The target is an ABM domain-containing protein from Methylobacterium.

Target sequence: MIDIVKVLREQHPDLGPYVLALRERSGLVAPDDPDALAPEVRDWAAAEAPSTGFSRRRVTYAPFPGLPEETRTLSVVAFDSAADLARFATRWT

Starting binder sequence: SEVERELEEIAEETKKLAKELGEQVANVLKHFLYAHQANPFTGEDKRAVRVFWNKAIRQHKKAGAPKEVIKLLKRLKKVLLA

Modelled complex:
Amino acid sequence: MIDIVKVLREQHPDLGPYVLALRERSGLVAPDDPDALAPEVRDWAAAEAPSTGFSRRRVTYAPFPGLPEETRTLSVVAFDSAADLARFATRWT
Amino acid sequence: SEVERELEEIAEETKKLAKELGEQVANVLKHFLYAHQANPFTGEDKRAVRVFWNKAIRQHKKAGAPKEVIKLLKRLKKVLLA
Repeated sequence: MIDIVKVLREQHPDLGPYVLALRERSGLVAPDDPDALAPEVRDWAAAEAPSTGFSRRRVTYAPFPGLPEETRTLSVVAFDSAADLARFATRWT
Repeated sequence: SEVERELEEIAEETKKLAKELGEQVANVLKHFLYAHQANPFTGEDKRAVRVFWNKAIRQHKKAGAPKEVIKLLKRLKKVLLA
């Protein structure tokens, strides 16, 4: 089984160590802007996990040895601390 | 170290339980494992991580998760917050 979290960290090291890939169809992305958190989430994060930084990140990997590579776009939040990561995860996952 | 070895064992057990955990939960666990590997948790980080893991355990118990899953989550909590 592919470790998508490891792939994300290897291909996007600028995200740092405190990262969370959001589930597709989680409702956390703005319905009218795929590059933004939903307003409720963004407002909450400003108060409770202020280091939250949203981005969309393309990852490329072979799902099994010998198969062609696939590209997947992940909605990702990055943080400056494990505390902000944990607070976000507690509230929204 | 003993902590690193324990985390490696947990990672292998997580793979064995992947279907029962679900993809999203397994990925969240890995996010915390990799974060801990980079910087072990102290102070406020440790307190916030504890809140998350207590909630995760409660939610999985309510959902009727297998005892193996609950045991794994409790083992992870102990190692990450040691």

Every structure and every change in binding here is a computed prediction, with nothing measured in the lab.

## Mutant 1: K30F

We begin with K30F. The binder's Lys30, in helix 2, lies against target Val5 and forms a salt bridge with Asp3. Introduced into this binder, K30F is a predicted setback for binding, so we keep the starting design. The phenylalanine touches target Met1 and Val5, but the salt bridge is gone, and binder Asn27 loses touch with Val5. Perhaps the ring cannot make up for leaving Asp3 without a charged partner.

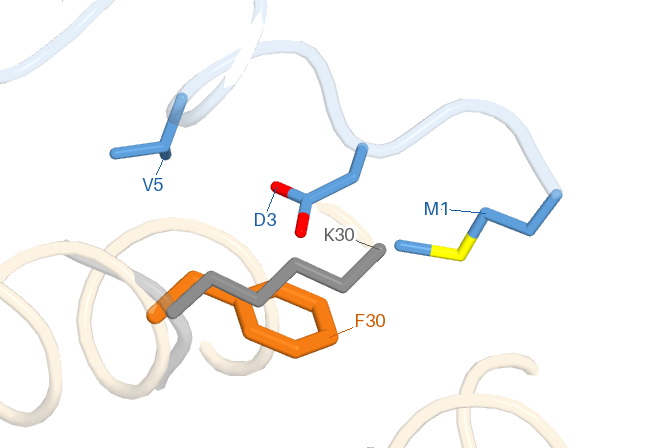
K30F beside target Met1, Asp3 and Val5, with the old side chain gray, the new one orange and target residues blue. Here and below, any dashes link polar atoms that lie close in one sampled model; the description keeps to bonds found in a majority of the models.

## Mutant 2: D45V and A48I

Now to helix 3, for D45V and A48I. Binder Asp45 touches target Ala82 and hydrogen-bonds to the backbone of Ala83, a residue that binder Ala48 also rests on. What happens to predicted binding is that it goes down sharply, and we drop the pair. No reliable bound arrangement emerges. The cause could be valine's inability to make that hydrogen bond, or crowding by isoleucine.

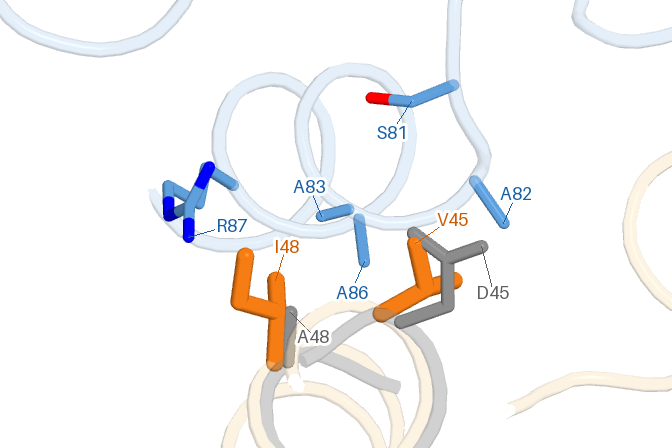
D45V and A48I, overlaid on the earlier design's pose, near target Ala82 and Ala83.

## Mutant 3: K30L, F32L and L33I

Here K30L comes with F32L and L33I. Binder Lys30 meets target Asp3 and Val5, Phe32 covers the target's helical Leu85, Ala86 and Ala89, and Leu33 has no lasting contact. Where these mutations are made, predicted affinity climbs, giving a new best design so far.

Leu30 keeps target Val5, Leu32 keeps Leu85, and Ile33 stays off the interface. Notice that binder Lys15 takes over the salt bridge to Asp3, while binder Tyr34 gains a backbone hydrogen bond with target Arg9. That handover may make Lys30 dispensable, though we cannot credit any one mutation.

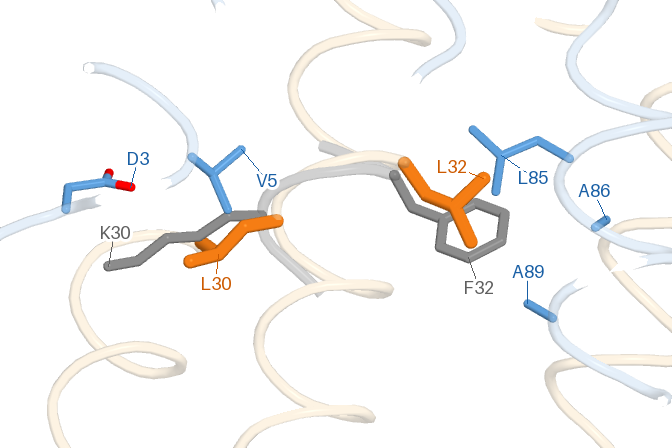
K30L and F32L with target Asp3, Val5, Leu85, Ala86 and Ala89.

## Mutant 4: K55R

K55R replaces a binder lysine that hydrogen-bonds to the backbone of target Thr90. We examine computed binding, and the result is parity with the best design so far, so lysine stays. Arginine keeps the bond, and both it and binder Phe52 settle against Thr90. Either long, basic side chain seems to serve.

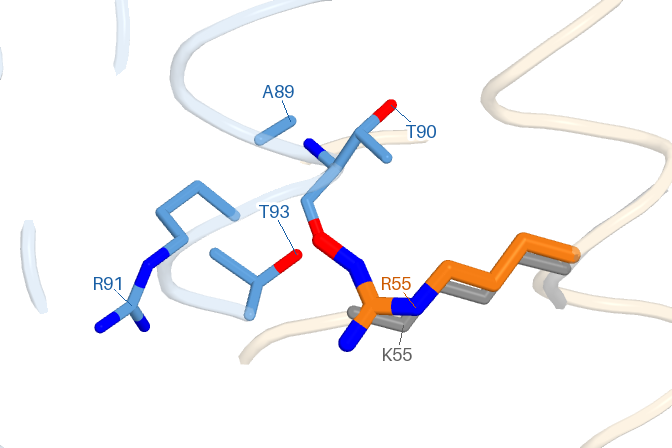
K55R near target Ala89, Thr90, Arg91 and Thr93.

## Mutant 5: H31E and D45Y

Next come H31E and D45Y. Binder His31 nestles among target Val5, Val19 and Leu20, hydrogen-bonding to the strand backbone at Val19 and Ala21. Binder Asp45 holds target Ala82 and Ala83. This mutant is predicted to bind far more loosely than the best design so far, and we set it aside. It cannot be placed with confidence. A charge in hydrophobic surroundings at 31, or a large ring at 45, could be responsible.

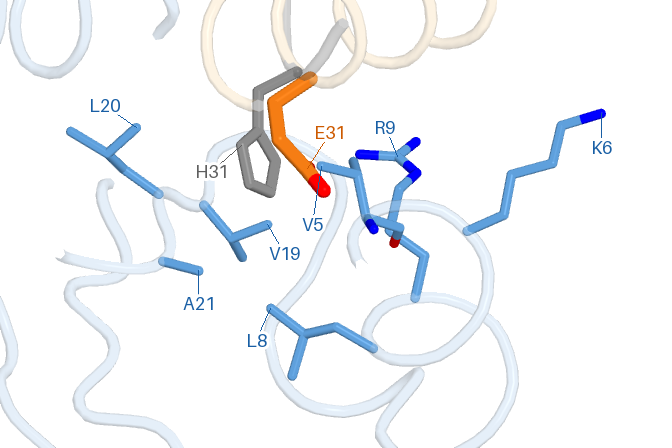
H31E, overlaid on the earlier design's pose, among target Val5, Val19, Leu20 and Ala21.

## Mutant 6: N27L, D45Y and F52V

N27L, D45Y and F52V alter the binder's contacts with target Val5, the Ala82 and Ala83 pair, and Ala89, respectively. Together they are a large setback for predicted binding, and none is kept. The complex is too uncertain to read contacts from. Replacing Asp45 is again a suspect, but the other mutations may contribute.

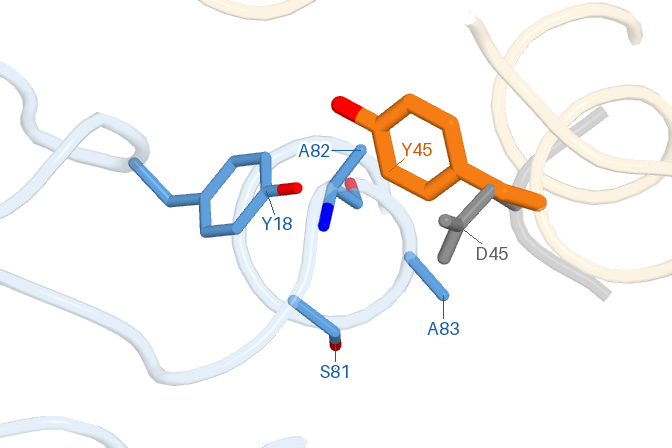
D45Y, overlaid on the earlier design's pose, near target Tyr18, Ser81, Ala82 and Ala83.

## Mutant 7: F52L

Take F52L alone, at a binder ring that leans on target Ala89. Modelled binding goes down, so we retain phenylalanine. Leucine actually reaches target Ala86 and Thr90 as well as Ala89. Elsewhere, though, binder Gln24 loses its hydrogen bonds to the target backbone at Ala21 and Arg23, and binder Val28 leaves Ala89. The ring may help seat the whole binder.

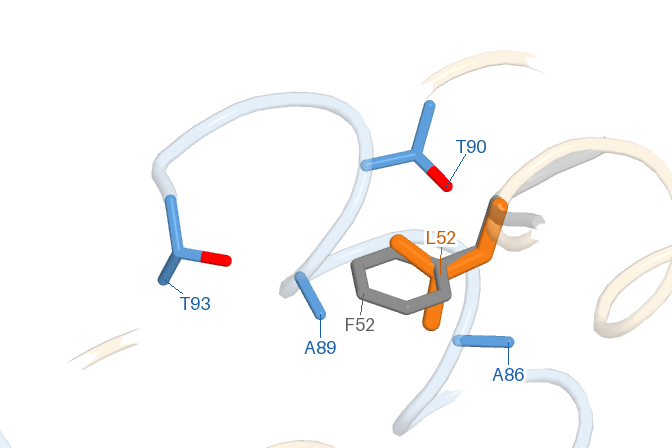
F52L with target Ala86, Ala89, Thr90 and Thr93.

## Mutant 8: A35V and D45R

Consider A35V with D45R. Binder Ala35 sits against target Tyr18, and Asp45 against target Ala82 and Ala83. With these mutations, expected affinity falls steeply, and we keep neither. No convincing complex is predicted. Arginine reverses the charge and adds length where a short hydrogen-bond acceptor seems to fit, although valine might also crowd Tyr18.

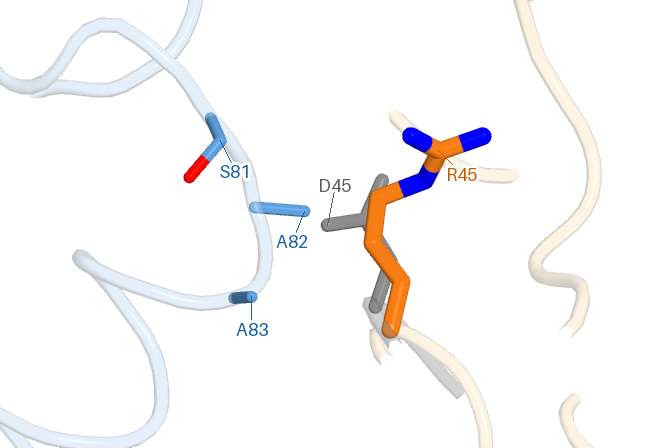
D45R beside target Ser81, Ala82 and Ala83.

## Mutant 9: N27D and W53F

Now N27D and W53F. Binder Asn27 touches target Val5, while binder Trp53 makes no consistent contact. For computed binding, the result is a gain over the best design so far, and both mutations go forward. Asp27 keeps Val5 and forms a salt bridge with target Arg23, which now pairs with binder Glu23 too. Acids gathering around that arginine plausibly explain the gain, but Phe53, still off the interface, could help indirectly.

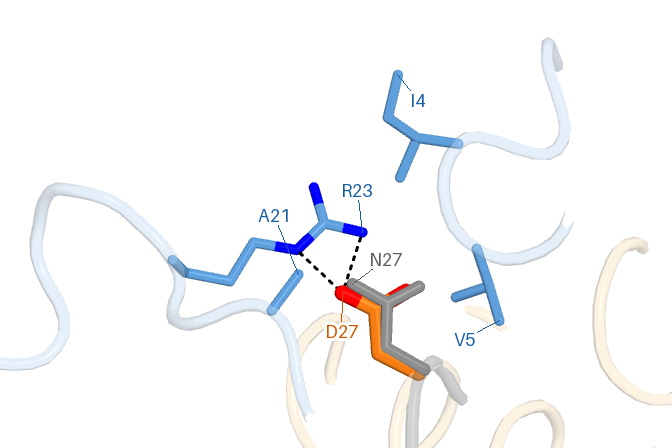
N27D with target Ile4, Val5, Ala21 and Arg23.

## Mutant 10: V28N and D45Y

V28N changes a binder valine lying among target Leu20, Ala89 and Thr93, and D45Y changes the partner of target Ala82 and Ala83. The prediction is a much looser binder than the best design so far, so we leave both behind. Its position on the target is unresolved. Asparagine may suit that largely nonpolar patch poorly, but losing Asp45 could be enough.

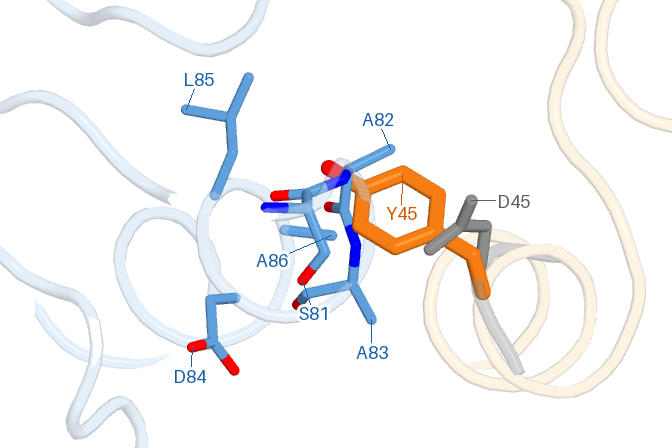
D45Y, overlaid on the earlier design's pose, beside target Ser81 through Ala86.

## Mutant 11: V28T

V28T revisits that valine and its contacts with target Leu20, Ala89 and Thr93. It is a neutral change for predicted binding, and valine stays. Threonine holds only Leu20. Binder Tyr34 gives up target Asp3 and Lys6 but, along with binder Ala38, picks up target Pro17. The gains and losses may roughly cancel.

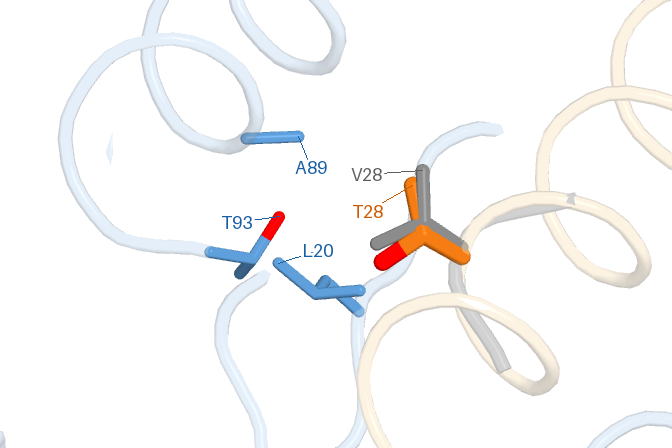
V28T with target Leu20, Ala89 and Thr93.

## Mutant 12: E23D

E23D shortens the binder glutamate that forms a salt bridge with target Arg23. Predicted binding stays put, and we keep glutamate. Aspartate still touches Arg23 but loses the bridge, which may matter little while binder Asp27 supplies a negative partner.

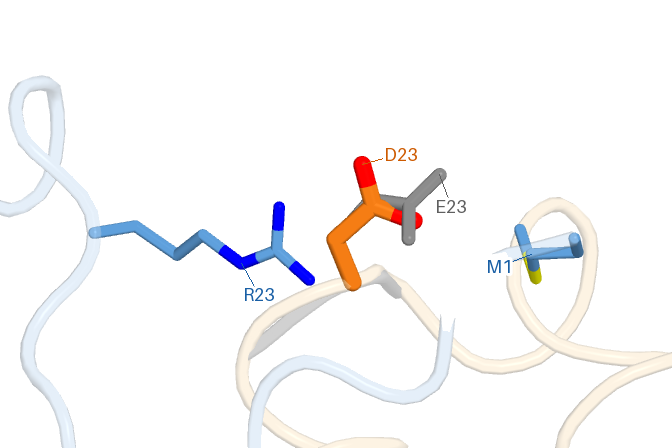
E23D near target Met1 and Arg23.

## Mutant 13: H31T, A35K and V51S

Here we have H31T, A35K and V51S. Binder His31 meets target Val5 and the strand from Val19 to Ala21, Ala35 meets target Tyr18, and Val51 only grazes target Thr90. Where these mutations are made, modelled affinity is preserved, and we do not adopt them.

Thr31 keeps the backbone bond to target Val19 and touches Tyr18 and Leu85. Lys35 lies along target Pro17 and Tyr18, and Ser51 remains marginal. So the histidine appears replaceable, at least in this company.

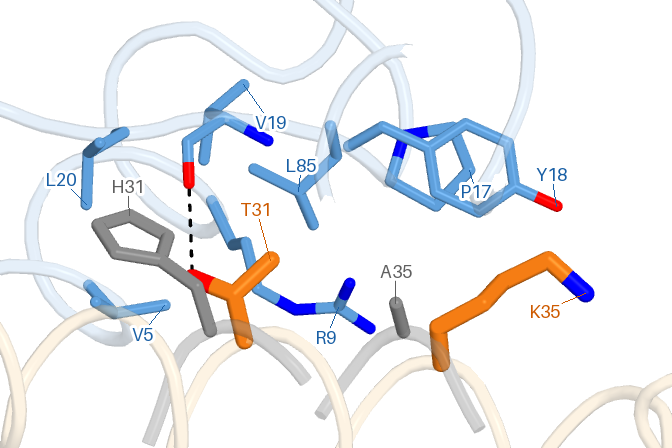
H31T and A35K with target Val5, Pro17, Tyr18, Val19, Leu20 and Leu85.

## Mutant 14: H31A

What about H31A alone? It removes the binder ring that touches target Val5, Val19 and Leu20 and bonds to the strand backbone. Computed binding shows a gain over the best design so far, and we carry it forward.

Alanine touches only Val5. Binder Asp27 and Leu30 come away from that residue, while binder Ala26 reaches target Met1. These contacts do not readily explain the gain. Possibly histidine's bulk, or the cost of burying its polar ring, outweighs its hydrogen bonds.

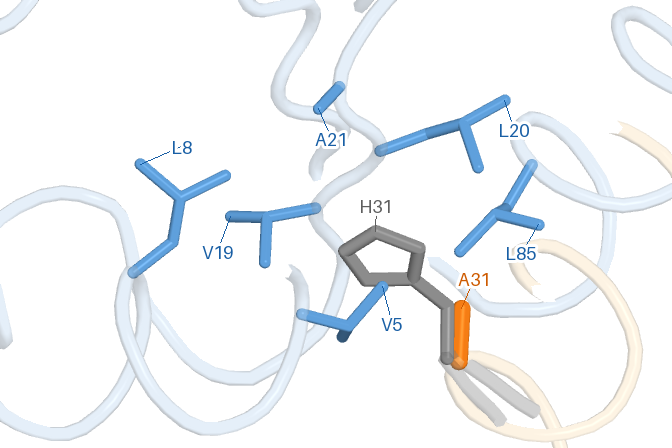
H31A among target Val5, Leu8, Val19, Leu20, Ala21 and Leu85.

## Mutant 15: D27I

D27I replaces the binder aspartate paired with target Arg23. The mutant is predicted to bind on par with the best design so far, so aspartate stays. Isoleucine gives up the salt bridge and tucks against target Met1, Ile4, Leu20 and Ala21. Hydrophobic contact apparently offsets the lost charge pair.

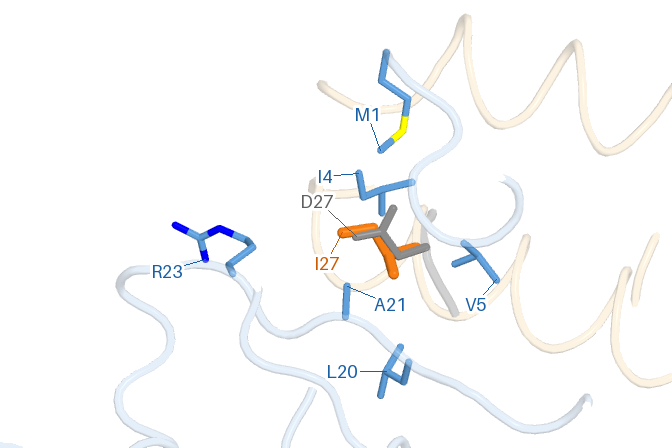
D27I with target Met1, Ile4, Leu20, Ala21 and Arg23.

## Mutant 16: V28I and V51R

Now take V28I with V51R. Binder Val28 rests on target Leu20, Ala89 and Thr93, and Val51 just brushes target Thr90. The pair is neutral for predicted binding and is not kept. Both new side chains make much the same contacts, though binder Gln24 loses its bonds to the target backbone. Position 28 seems to tolerate a little more bulk, and 51 is probably too peripheral to matter much.

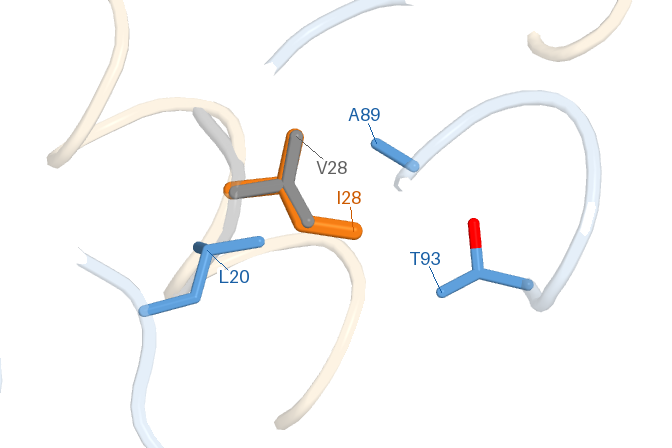
V28I with target Leu20, Ala89 and Thr93.

The best design overall carries N27D, K30L, H31A, F32L, L33I and W53F. It is predicted to bind far better than the start, with a confidently modelled interface.

Its sequence is: SEVERELEEIAEETKKLAKELGEQVADVLLALIYAHQANPFTGEDKRAVRVFFNKAIRQHKKAGAPKEVIKLLKRLKKVLLA

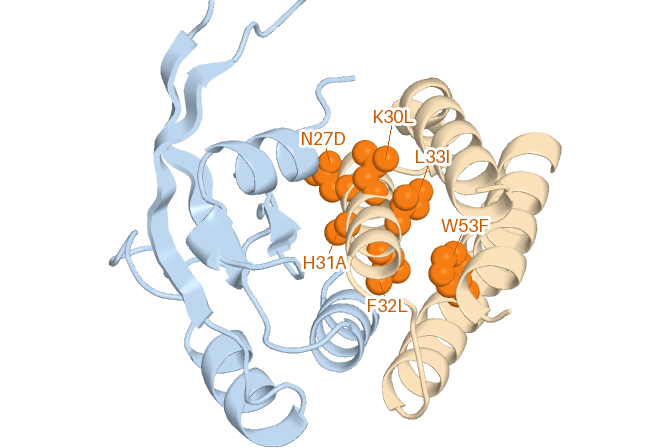
The whole final complex, with the target pale blue, the binder pale orange and side chains that differ from the start as orange spheres.

So what does this target want? Along binder helix 2, the predictions favor modest, mostly nonpolar side chains: alanine at 31 against target Val5, valine or something similar at 28 against target Leu20, and leucines at 30 and 32, which are supported only as part of a group. Binder Gln24, Tyr34 and Asn39 add hydrogen bonds, though no mutant tests them.

The predictions also favor partners for the target's charges: binder Lys15 for Asp3, Glu44 for Arg87, and Glu23 and Asp27 for Arg23. The first two are never varied, and isoleucine does about as well at 27.

In helix 3, they favor phenylalanine at 52 against target Ala89, lysine or arginine at 55 for the backbone of target Thr90, and aspartate at 45 for the backbone of target Ala83. They argue against phenylalanine at 30, a smaller side chain at 52 and, above all, replacing Asp45. Every mutant that does so is predicted to bind far worse, although each carries other mutations too.